The surface that the binder covered on its target, a cyclic nucleotide-binding domain protein, was built mostly from helices. Leucine, valine and phenylalanine side chains formed a hydrophobic patch, which ran on into a stretch where polar and nonpolar residues lay side by side. The binder was a 66-residue minibinder that met this surface with its second and third helices.

Target sequence: MPIPPVPVFQGITEQEWAQMAAACPMSRRLYEKGQTIFRQGDPAREMGVVLSGAVHIESVDLWGHRTLLSRVGPGQVFGETYALTGGPLLVDAVAAEDCEILAIRLGALLGENHAGASWQGKLLRNLVSIFAGKNRALSHRIFCTSPKTIRGRLVTYLSAQALEQGSSSFSIPFDRQQLADYLGVDRSALSKELGRMRDEGLLETRKNHFLLHRLGEGDS

Starting binder sequence: SYEPLTFEELLEKVKEVRENAEGKTKDEVLEEVNSLVIQFALTFLKYGIGTSKQLLEAIFHLDPYQ

Predicted starting complex, target first:
């Protein structure tokens, strides 16, 4: 099986990949939309890597009510916290669409018996980088939601995107509902505010693309 | 660069963050804990201080959220 081009395997060579495969089984699994990948209450020993499609992480209460906690897309991982403990899963992982998942016994790869192996060091570094990236996103969301107005949050978010991407013309990784959820605002109120900002000549937008004209100038 | 942080110091500082959480959102507390975990992780990677078991415990078990 070729090395998946995903962040957790960044810098892993073909020889290292063969050593990892010998250290623990890794398997590709196909799921149809709606199939359960990890079931709440089951013991867990595997981390999942999304190779294609998407996975929903859901909480199920005693009355069968389901709450969507997160969506996991291609290149992302899920179940990593449970894969090391083997304890009961507190969530379901469900295929949000037809998907291919690489299942990995993470505890087997990261055990003390492989300490010093070059691939374990790379794997550990990649996991720290993934965790740091998740925390950077959390910090960014805290920053973007500190303003009290919808416009304040939008200006903060869009200005940061322009700076990060080095352009006043850019796409964001959210549709309107996802952007509203990220900024903690009502979707229809967000759309109305974007309309006002467009009418004022501050920006142009279509779908997930933005062109900023005068964000932040002459704050009024 | 960063200040080194031992596993024992990490546990102490996480306890302090949780004890001083009044007035902070869940996300703010989580971000503070995760930042300490990252500091320990960088200490391990740069100086070899700590064990891989401690690193894995810090990344996956001290995070109170999934």
């Amino acid at each position: 099986m070729p090395i998946p081009p995903v962040p957790v395997f960044q810098g892993i060579t073909e020889q290292e990949w063969a050593q990892m495969a010998a250290a623990c089984p890794m398997s590709r699994r196909l799921y149809e939309k709606g199939q359960t990948i990890f079931r709440q209450g089951d013991p867990a020993r595997e981390m999942g890597v999304v190779l294609s499609g998407a996975v929903h992480i859901e909480s199920v209460d005693l009355w069968g009510h389901r709450t969507l906690l997160s969506r996991v897309g291609p290149g992302q991982v899920f179940g990593e916290t449970y894969a090391l403990t083997g304890g009961p899963l507190l969530v379901d992982a469900v295929a949000a669409e037809d998907c291919e998942i690489l299942a990995i016994r993470l505890g087997a790869l990261l055990g003390e018996n492989h300490a010093g192996a070059s691939w374990q060091g790379k794997l550990l570094r990649n996991l720290v980088s993934i965790f740091a990236g998740k925390n950077r996103a959390l910090s960014h969301r805290i920053f973007c939601t500190s303003p009290k107005t919808i416009r304040g949050r939008l200006v903060t978010y869009l200005s940061a995107q322009a700076l990060e991407q080095g352009s006043s013309s850019f796409s964001i990784p959210f549709d309107r509902q996802q952007l509203a959820d990220y900024l903690g605002v009502d979707r229809s109120a967000l759309s109305k505010e974007l309309g006002r900002m467009r009418d004022e000549g501050l920006l142009e937008t279509r779908k997930n693309h933005f062109l900023l004209h005068r964000l932040g100038e002459g704050d009024s | 660069s960063y200040e080194p942080l031992t596993f024992e110091e990490l546990l102490e500082k996480v306890k302090e963050v949780r004890e001083n959480a009044e007035g902070k959102t869940k996300d703010e507390v989580l971000e503070e804990v995760n930042s300490l975990v990252i500091q320990f992780a960088l200490t391990f990677l740069k100086y070899g201080i700590g064990t891989s078991k401690q690193l894995l415990e810090a990344i996956f078990h001290l995070d109170p959220y999934q």

In the starting design, the binder's helix 2 ran along the target from Ile142 and Leu138, past Asn135 and Phe131, to Val128 and Arg125. Helix 3 covered the neighboring area around the target's Leu84, Leu110 and Leu124. Each variant was made from the best design so far, called the template, and compared with it. All structures and effects on binding were computed by a model, and none was measured.

The first variant, L56R, was predicted to bind far more weakly than the starting design. Leu56, on the binder's helix 3, had nestled among the target's Leu84, Leu110 and Leu124. With arginine there, the model could not place the binder reliably, so no new contacts could be read. A likely reason was the cost of taking a charged group out of water and surrounding it with leucines.

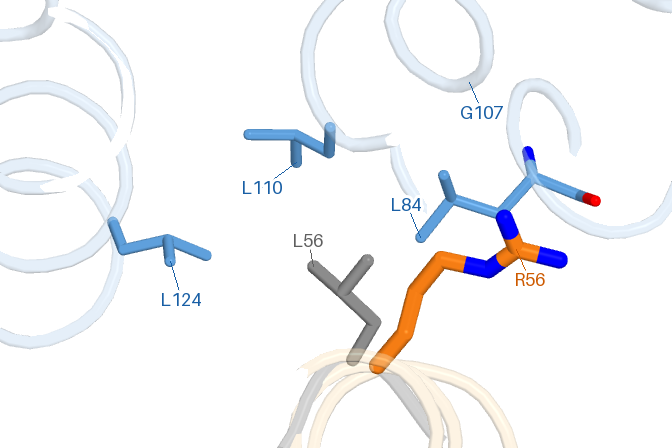
L56R laid onto the template's pose, with the old side chain in gray, the new one in orange and the target's Leu84, Leu110 and Leu124 in blue. Throughout, dashed lines are the polar contacts of just the one model drawn; the discussion ignores those that don't recur across predictions.

L30F, on helix 2, was computed to be strongly unfavorable. The original leucine had rested against the target's Leu138, whereas the phenylalanine variant had no dependable bound structure. Both side chains are hydrophobic, which suggested a problem of shape: a broad, rigid ring may not fit where a branched chain does.

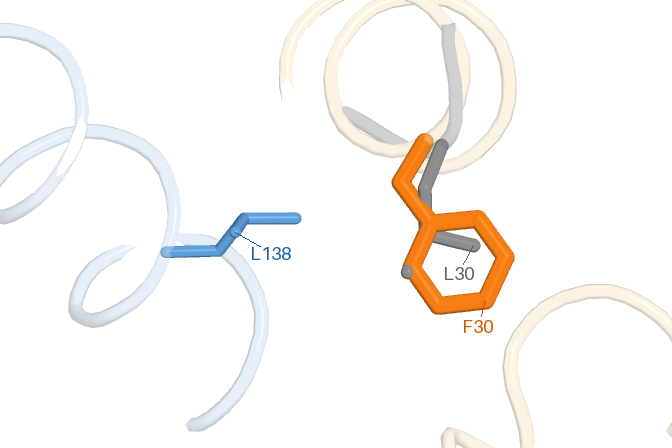
L30F superimposed on the template's pose, beside the target's Leu138.

With S35N and H61W together, the modelled interaction got much weaker. Ser35 on helix 2 had formed a hydrogen bond with the target's Asn135, while His61 on helix 3 had made no lasting contact with the target. The longer asparagine may have upset that bond, or the bulky tryptophan may have disturbed its surroundings. The variant's placement was uncertain, and the two effects could not be separated.

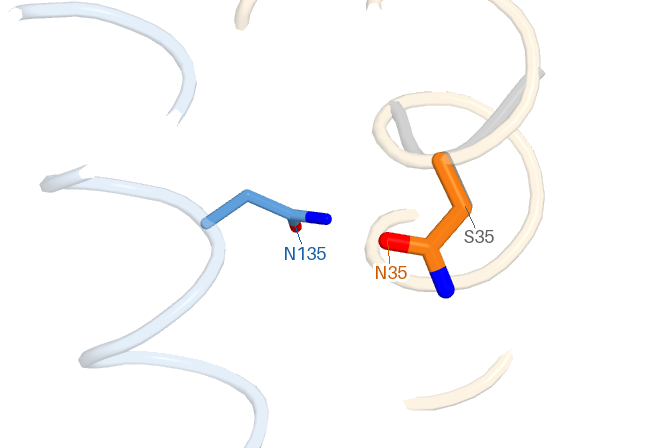
S35N laid onto the template's pose, next to the target's Asn135.

The adjacent edits L55V and L56F were predicted to be highly deleterious as a pair. On helix 3, Leu55 had touched the target's Leu124 and Val128, and Leu56 its Leu84, Leu110 and Leu124. Valine is shorter than leucine and less suited to a helix, while phenylalanine needs more room. Either could have spoiled the fit, but the model offered no trustworthy complex to show how.

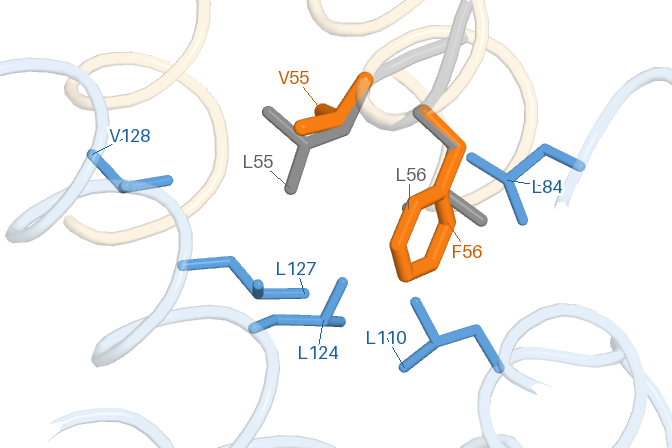
L55V and L56F on the template's pose, among the target's Leu84, Leu110, Leu124, Leu127 and Val128.

F44D made the modelled interaction far weaker. Phe44 on helix 2 had only grazed the target's Leu124, and the variant could not be positioned with confidence, so the contacts did not explain a loss this large. Perhaps the ring helped to hold the binder's own helices together, or perhaps a negative charge was poorly tolerated beside the hydrophobic patch.

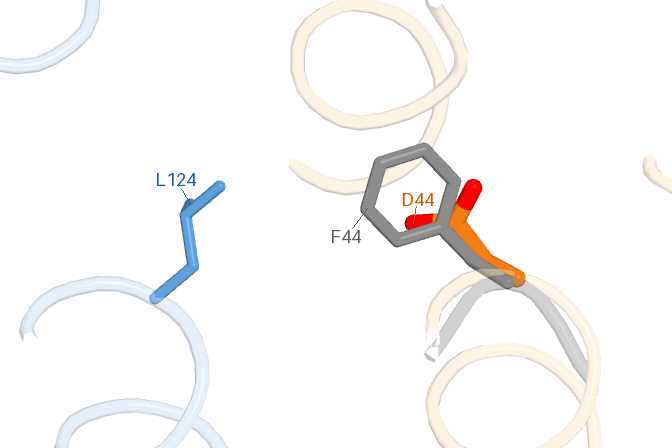
F44D overlaid on the template's pose, near the target's Leu124.

The F60E variant was predicted to bind more weakly than the template. Phe60 on helix 3 had lain against the target's Glu80, Thr81 and Leu84. Where the new glutamate settled was unclear, but it would have brought a negative charge close to the target's Glu80, making repulsion a plausible cause.

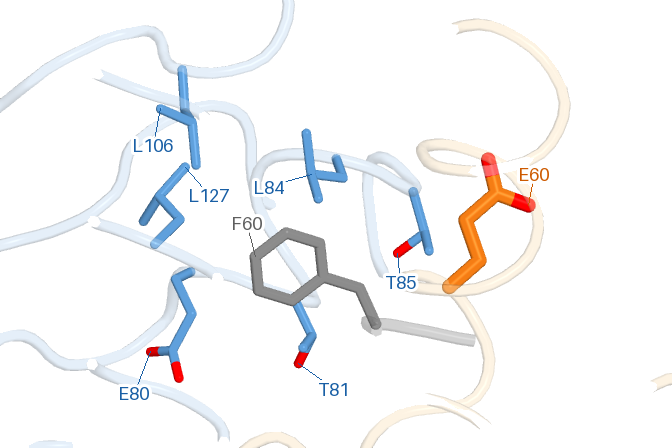
F60E with the target's Glu80, Thr81, Leu84 and Thr85.

L56S was computed to be very unfavorable. Serine is small and polar, and probably could not fill the space that the binder's Leu56 had occupied among the target's Leu84, Leu110 and Leu124, although no reliable structure emerged to confirm this. Taken with L56R, the result suggested that this site preferred a nonpolar side chain of about leucine's size.

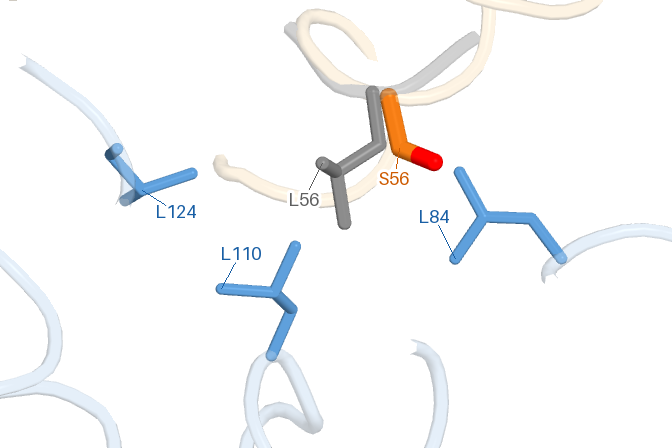
L56S laid onto the template's pose, facing the target's Leu84, Leu110 and Leu124.

For L30M, the prediction was much weaker binding. Methionine is often a mild replacement for leucine, yet exchanging this neighbor of the target's Leu138 left the binder's position in doubt. Its unbranched, flexible chain may have packed less snugly. As with phenylalanine at this position, being hydrophobic did not appear to be enough.

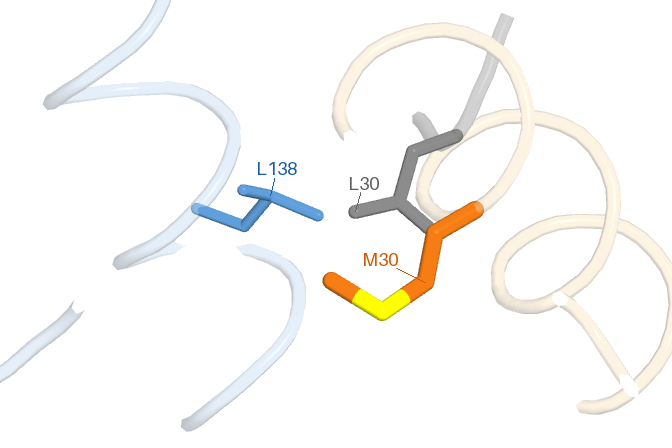
L30M beside the target's Leu138.

F60Y was predicted to be deleterious. The edit added only a hydroxyl to the ring that had contacted the target's Glu80, Thr81 and Leu84, and the resulting complex was too uncertain to interpret. A hydroxyl fixed at the tip of a rigid ring has little freedom to find water or a partner, so it may have been crowded or left without a hydrogen bond. The starting design remained the template.

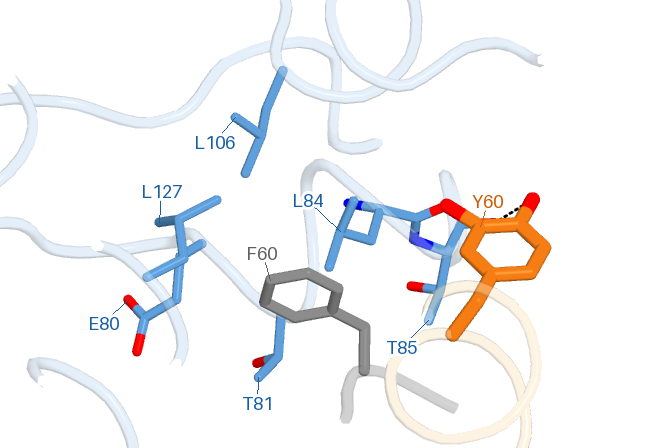
F60Y near the target's Glu80, Thr81, Leu84 and Thr85.

The S52K variant was predicted to bind far more tightly. Ser52 on helix 3 had only brushed the target's Leu110, Glu112 and Leu124. The longer lysine formed a salt bridge with Glu112 in a target loop, donated hydrogen bonds to the target's Gln120 and the backbone of its Leu110, and lay against its Leu124. Lysine seemed to suit this edge of the patch because its hydrocarbon stem could cover nonpolar surface while its charged tip reached polar partners. The binder's Leu55 lost its contact with the target's Leu124 in the process. S52K was carried forward in the new template.

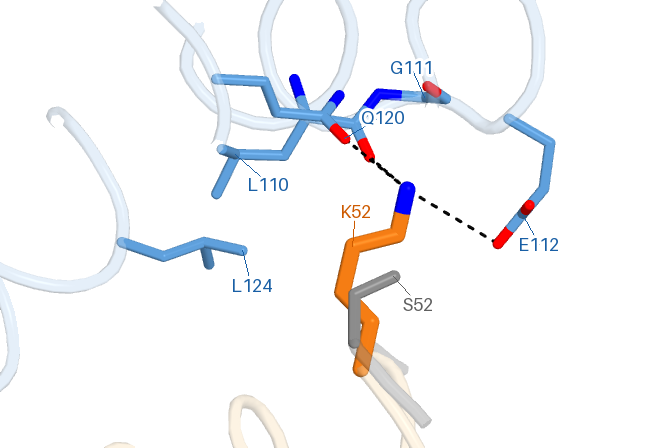
S52K with the target's Leu110, Gly111, Glu112, Gln120 and Leu124.

Adding N34D and F60S to that template was computed to be strongly unfavorable. Asn34 on helix 2 had touched the target's Phe131 and hydrogen-bonded to its Asn135. Aspartate has nearly the same shape, but its side chain is charged and cannot donate a hydrogen bond. Serine at binder position 60 removed the ring that had covered the target's Thr81 and Leu84. No convincing complex was obtained, and the loss could not be assigned to either edit.

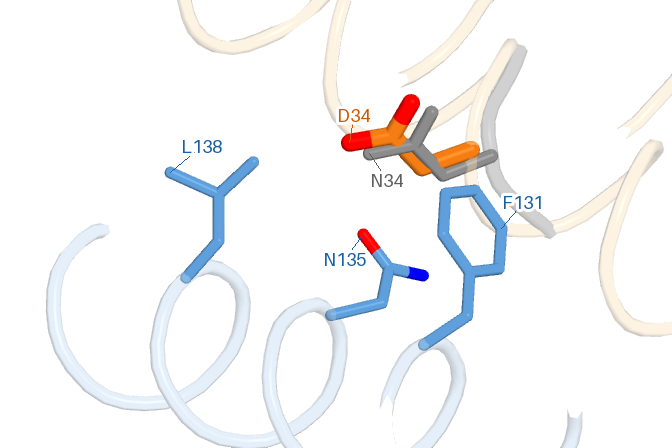
N34D superimposed on the template's pose, with the target's Phe131, Asn135 and Leu138.

With I59V, the modelled interaction got much weaker. Ile59 on helix 3 had leaned on the target's Phe131, a ring that the binder's Asn34, Val37 and Ile38 also reached from helix 2. Valine is only one carbon smaller, but it may have left a gap where the two helices converged on the target. The variant's own geometry was too uncertain to check this.

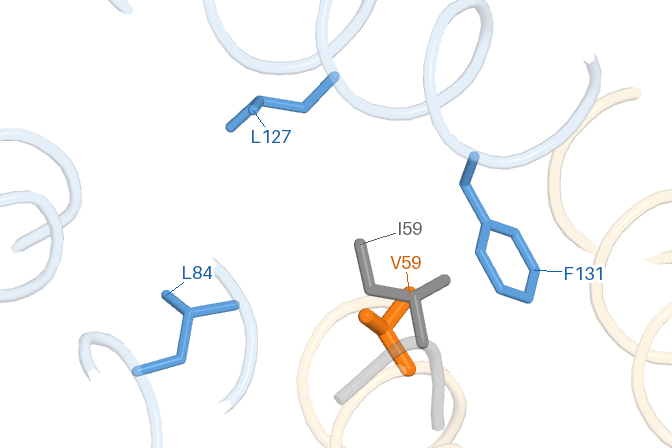
I59V among the target's Leu84, Leu127 and Phe131.

L30M was tried again, now alongside Lys52, and was predicted to be highly deleterious. Once more, replacing the leucine that met the target's Leu138 left no well-defined complex. The contacts gained on helix 3 apparently could not make up for this change on helix 2.

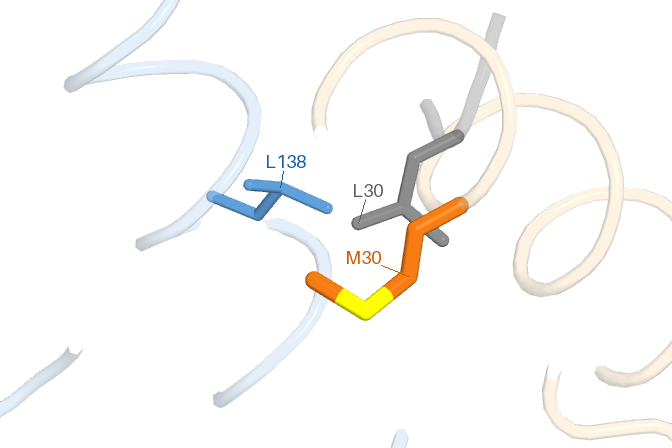
L30M and the target's Leu138 in close-up.

A variant combining L30Q and N34M was expected to bind far more weakly. Glutamine put a polar amide where the binder's leucine had met the target's Leu138, and methionine removed the amide that had bonded to the target's Asn135. Each edit thus seemed to mismatch its partner, although the model gave no reliable placement and neither edit was tested alone.

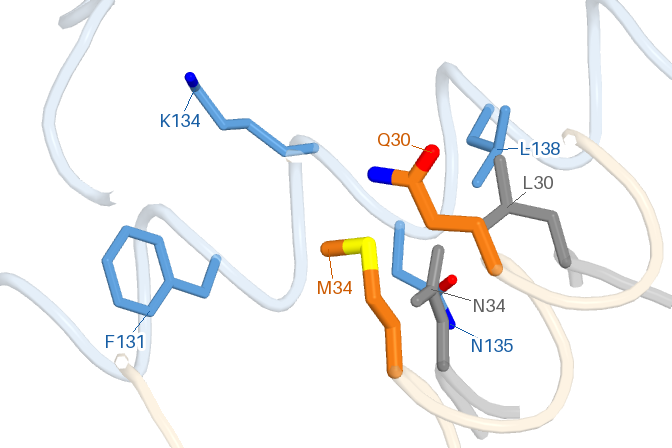
L30Q and N34M with the target's Phe131, Lys134, Asn135 and Leu138.

D27L weakened the modelled interaction greatly. Asp27 on helix 2 had formed a salt bridge with the target's Arg141 while resting against its Leu138 and Ile142. Leucine might have suited those two nonpolar neighbors, but it could not pair with arginine. The lost charge was a likely cause, though the variant's bound arrangement was unresolved. The template still carried S52K alone.

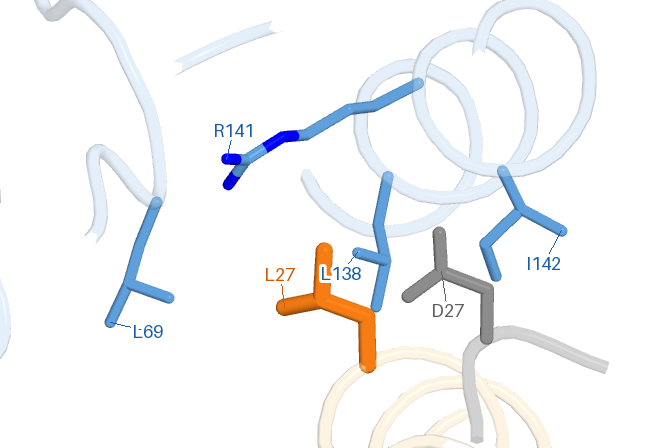
D27L near the target's Leu69, Leu138, Arg141 and Ile142.

The pair E31F and K46D, both on helix 2, was computed to be favorable. The binder's Glu31 had contacted the target's Leu138, Ser139 and Ile142, with a hydrogen bond to Ser139. Phenylalanine gave up that bond, kept those neighbors and also reached the target's Asn135. The binder's Lys46 had lacked a steady partner, whereas aspartate formed a salt bridge with the target's Arg125. Better coverage of nonpolar surface, better matching of charge, or both could have produced the gain, since no variant separated them. Both edits joined S52K in the template.

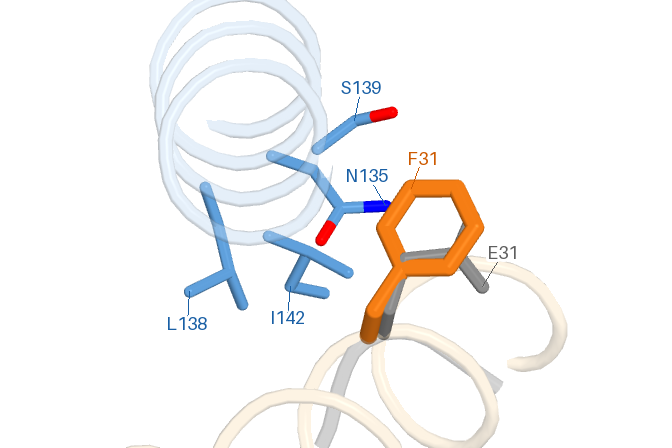
E31F with the target's Asn135, Leu138, Ser139 and Ile142.

F60K was predicted to be beneficial. In place of the ring's contacts with the target's Glu80, Thr81 and Leu84, lysine lay against its Thr85. Packing shifted elsewhere too: the binder's Leu42, Ile59 and Leu62 gained contacts with the target's Val128, Leu84 and Thr81, respectively. Meanwhile, the binder's Asn34 and Val37 lost touch with the target's Phe131, as did the binder's Leu55 with the target's Val128. A flexible side chain may have let the helices settle differently. A positive charge near the target's Glu80 would also fit the contrast with F60E, although no salt bridge was seen there and the two edits were made on different templates. F60K was kept.

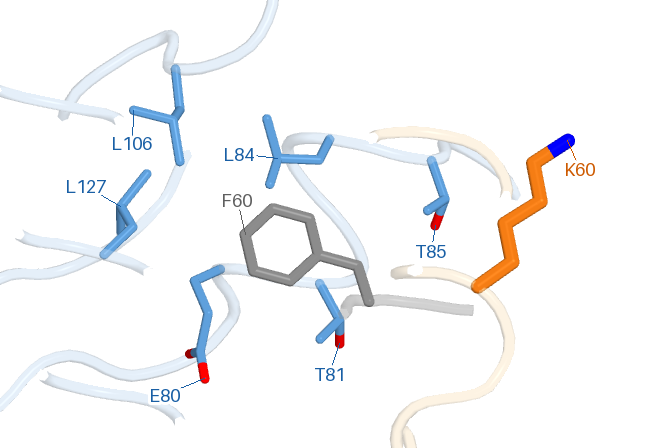
F60K beside the target's Glu80, Thr81, Leu84 and Thr85.

The best design overall carried E31F, K46D, S52K and F60K. It was predicted to bind far more tightly than the starting design, and its interface was modelled with confidence.

Final binder sequence: SYEPLTFEELLEKVKEVRENAEGKTKDEVLFEVNSLVIQFALTFLDYGIGTKKQLLEAIKHLDPYQ

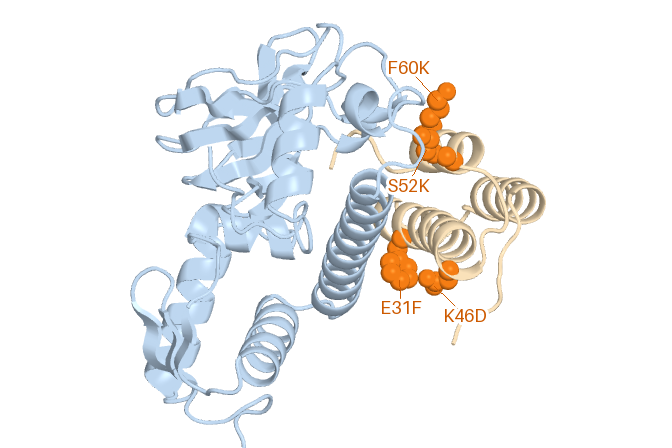
The whole final complex, with the target in pale blue, the binder in pale orange and the side chains changed by E31F, K46D, S52K and F60K as orange spheres.

Taken together, the predictions favored a binder with a closely fitted hydrophobic center. In the final complex, the binder's Ile38, Ala41, Leu42, Leu45, Leu55, Leu56 and Ile59 covered the target's Leu84, Leu124, Val128 and Phe131. Beside them, the binder's Asn34 and Ser35 supplied hydrogen bonds to the target's Asn135, and leucine at binder position 30 and phenylalanine at 31 covered the target's Leu138. The binder's terminal loop added contacts from Leu62, Pro64 and Tyr65, which no edit tested.

Around that center, the predictions favored charged side chains matched to their surroundings: aspartate at binder position 27 for the target's Arg141, aspartate at 46 for its Arg125 (supported only together with E31F), and lysines at 52 and 60. The binder's Lys52 kept its hydrogen bonds and packing in the final complex but not its salt bridge, so its reach may have mattered as much as its charge. The changes to avoid, by these predictions, were arginine or serine at binder position 56, a ring or methionine at 30, a shorter side chain at 59, leucine at 27, tyrosine at 60, and an acidic residue at 44 or 60.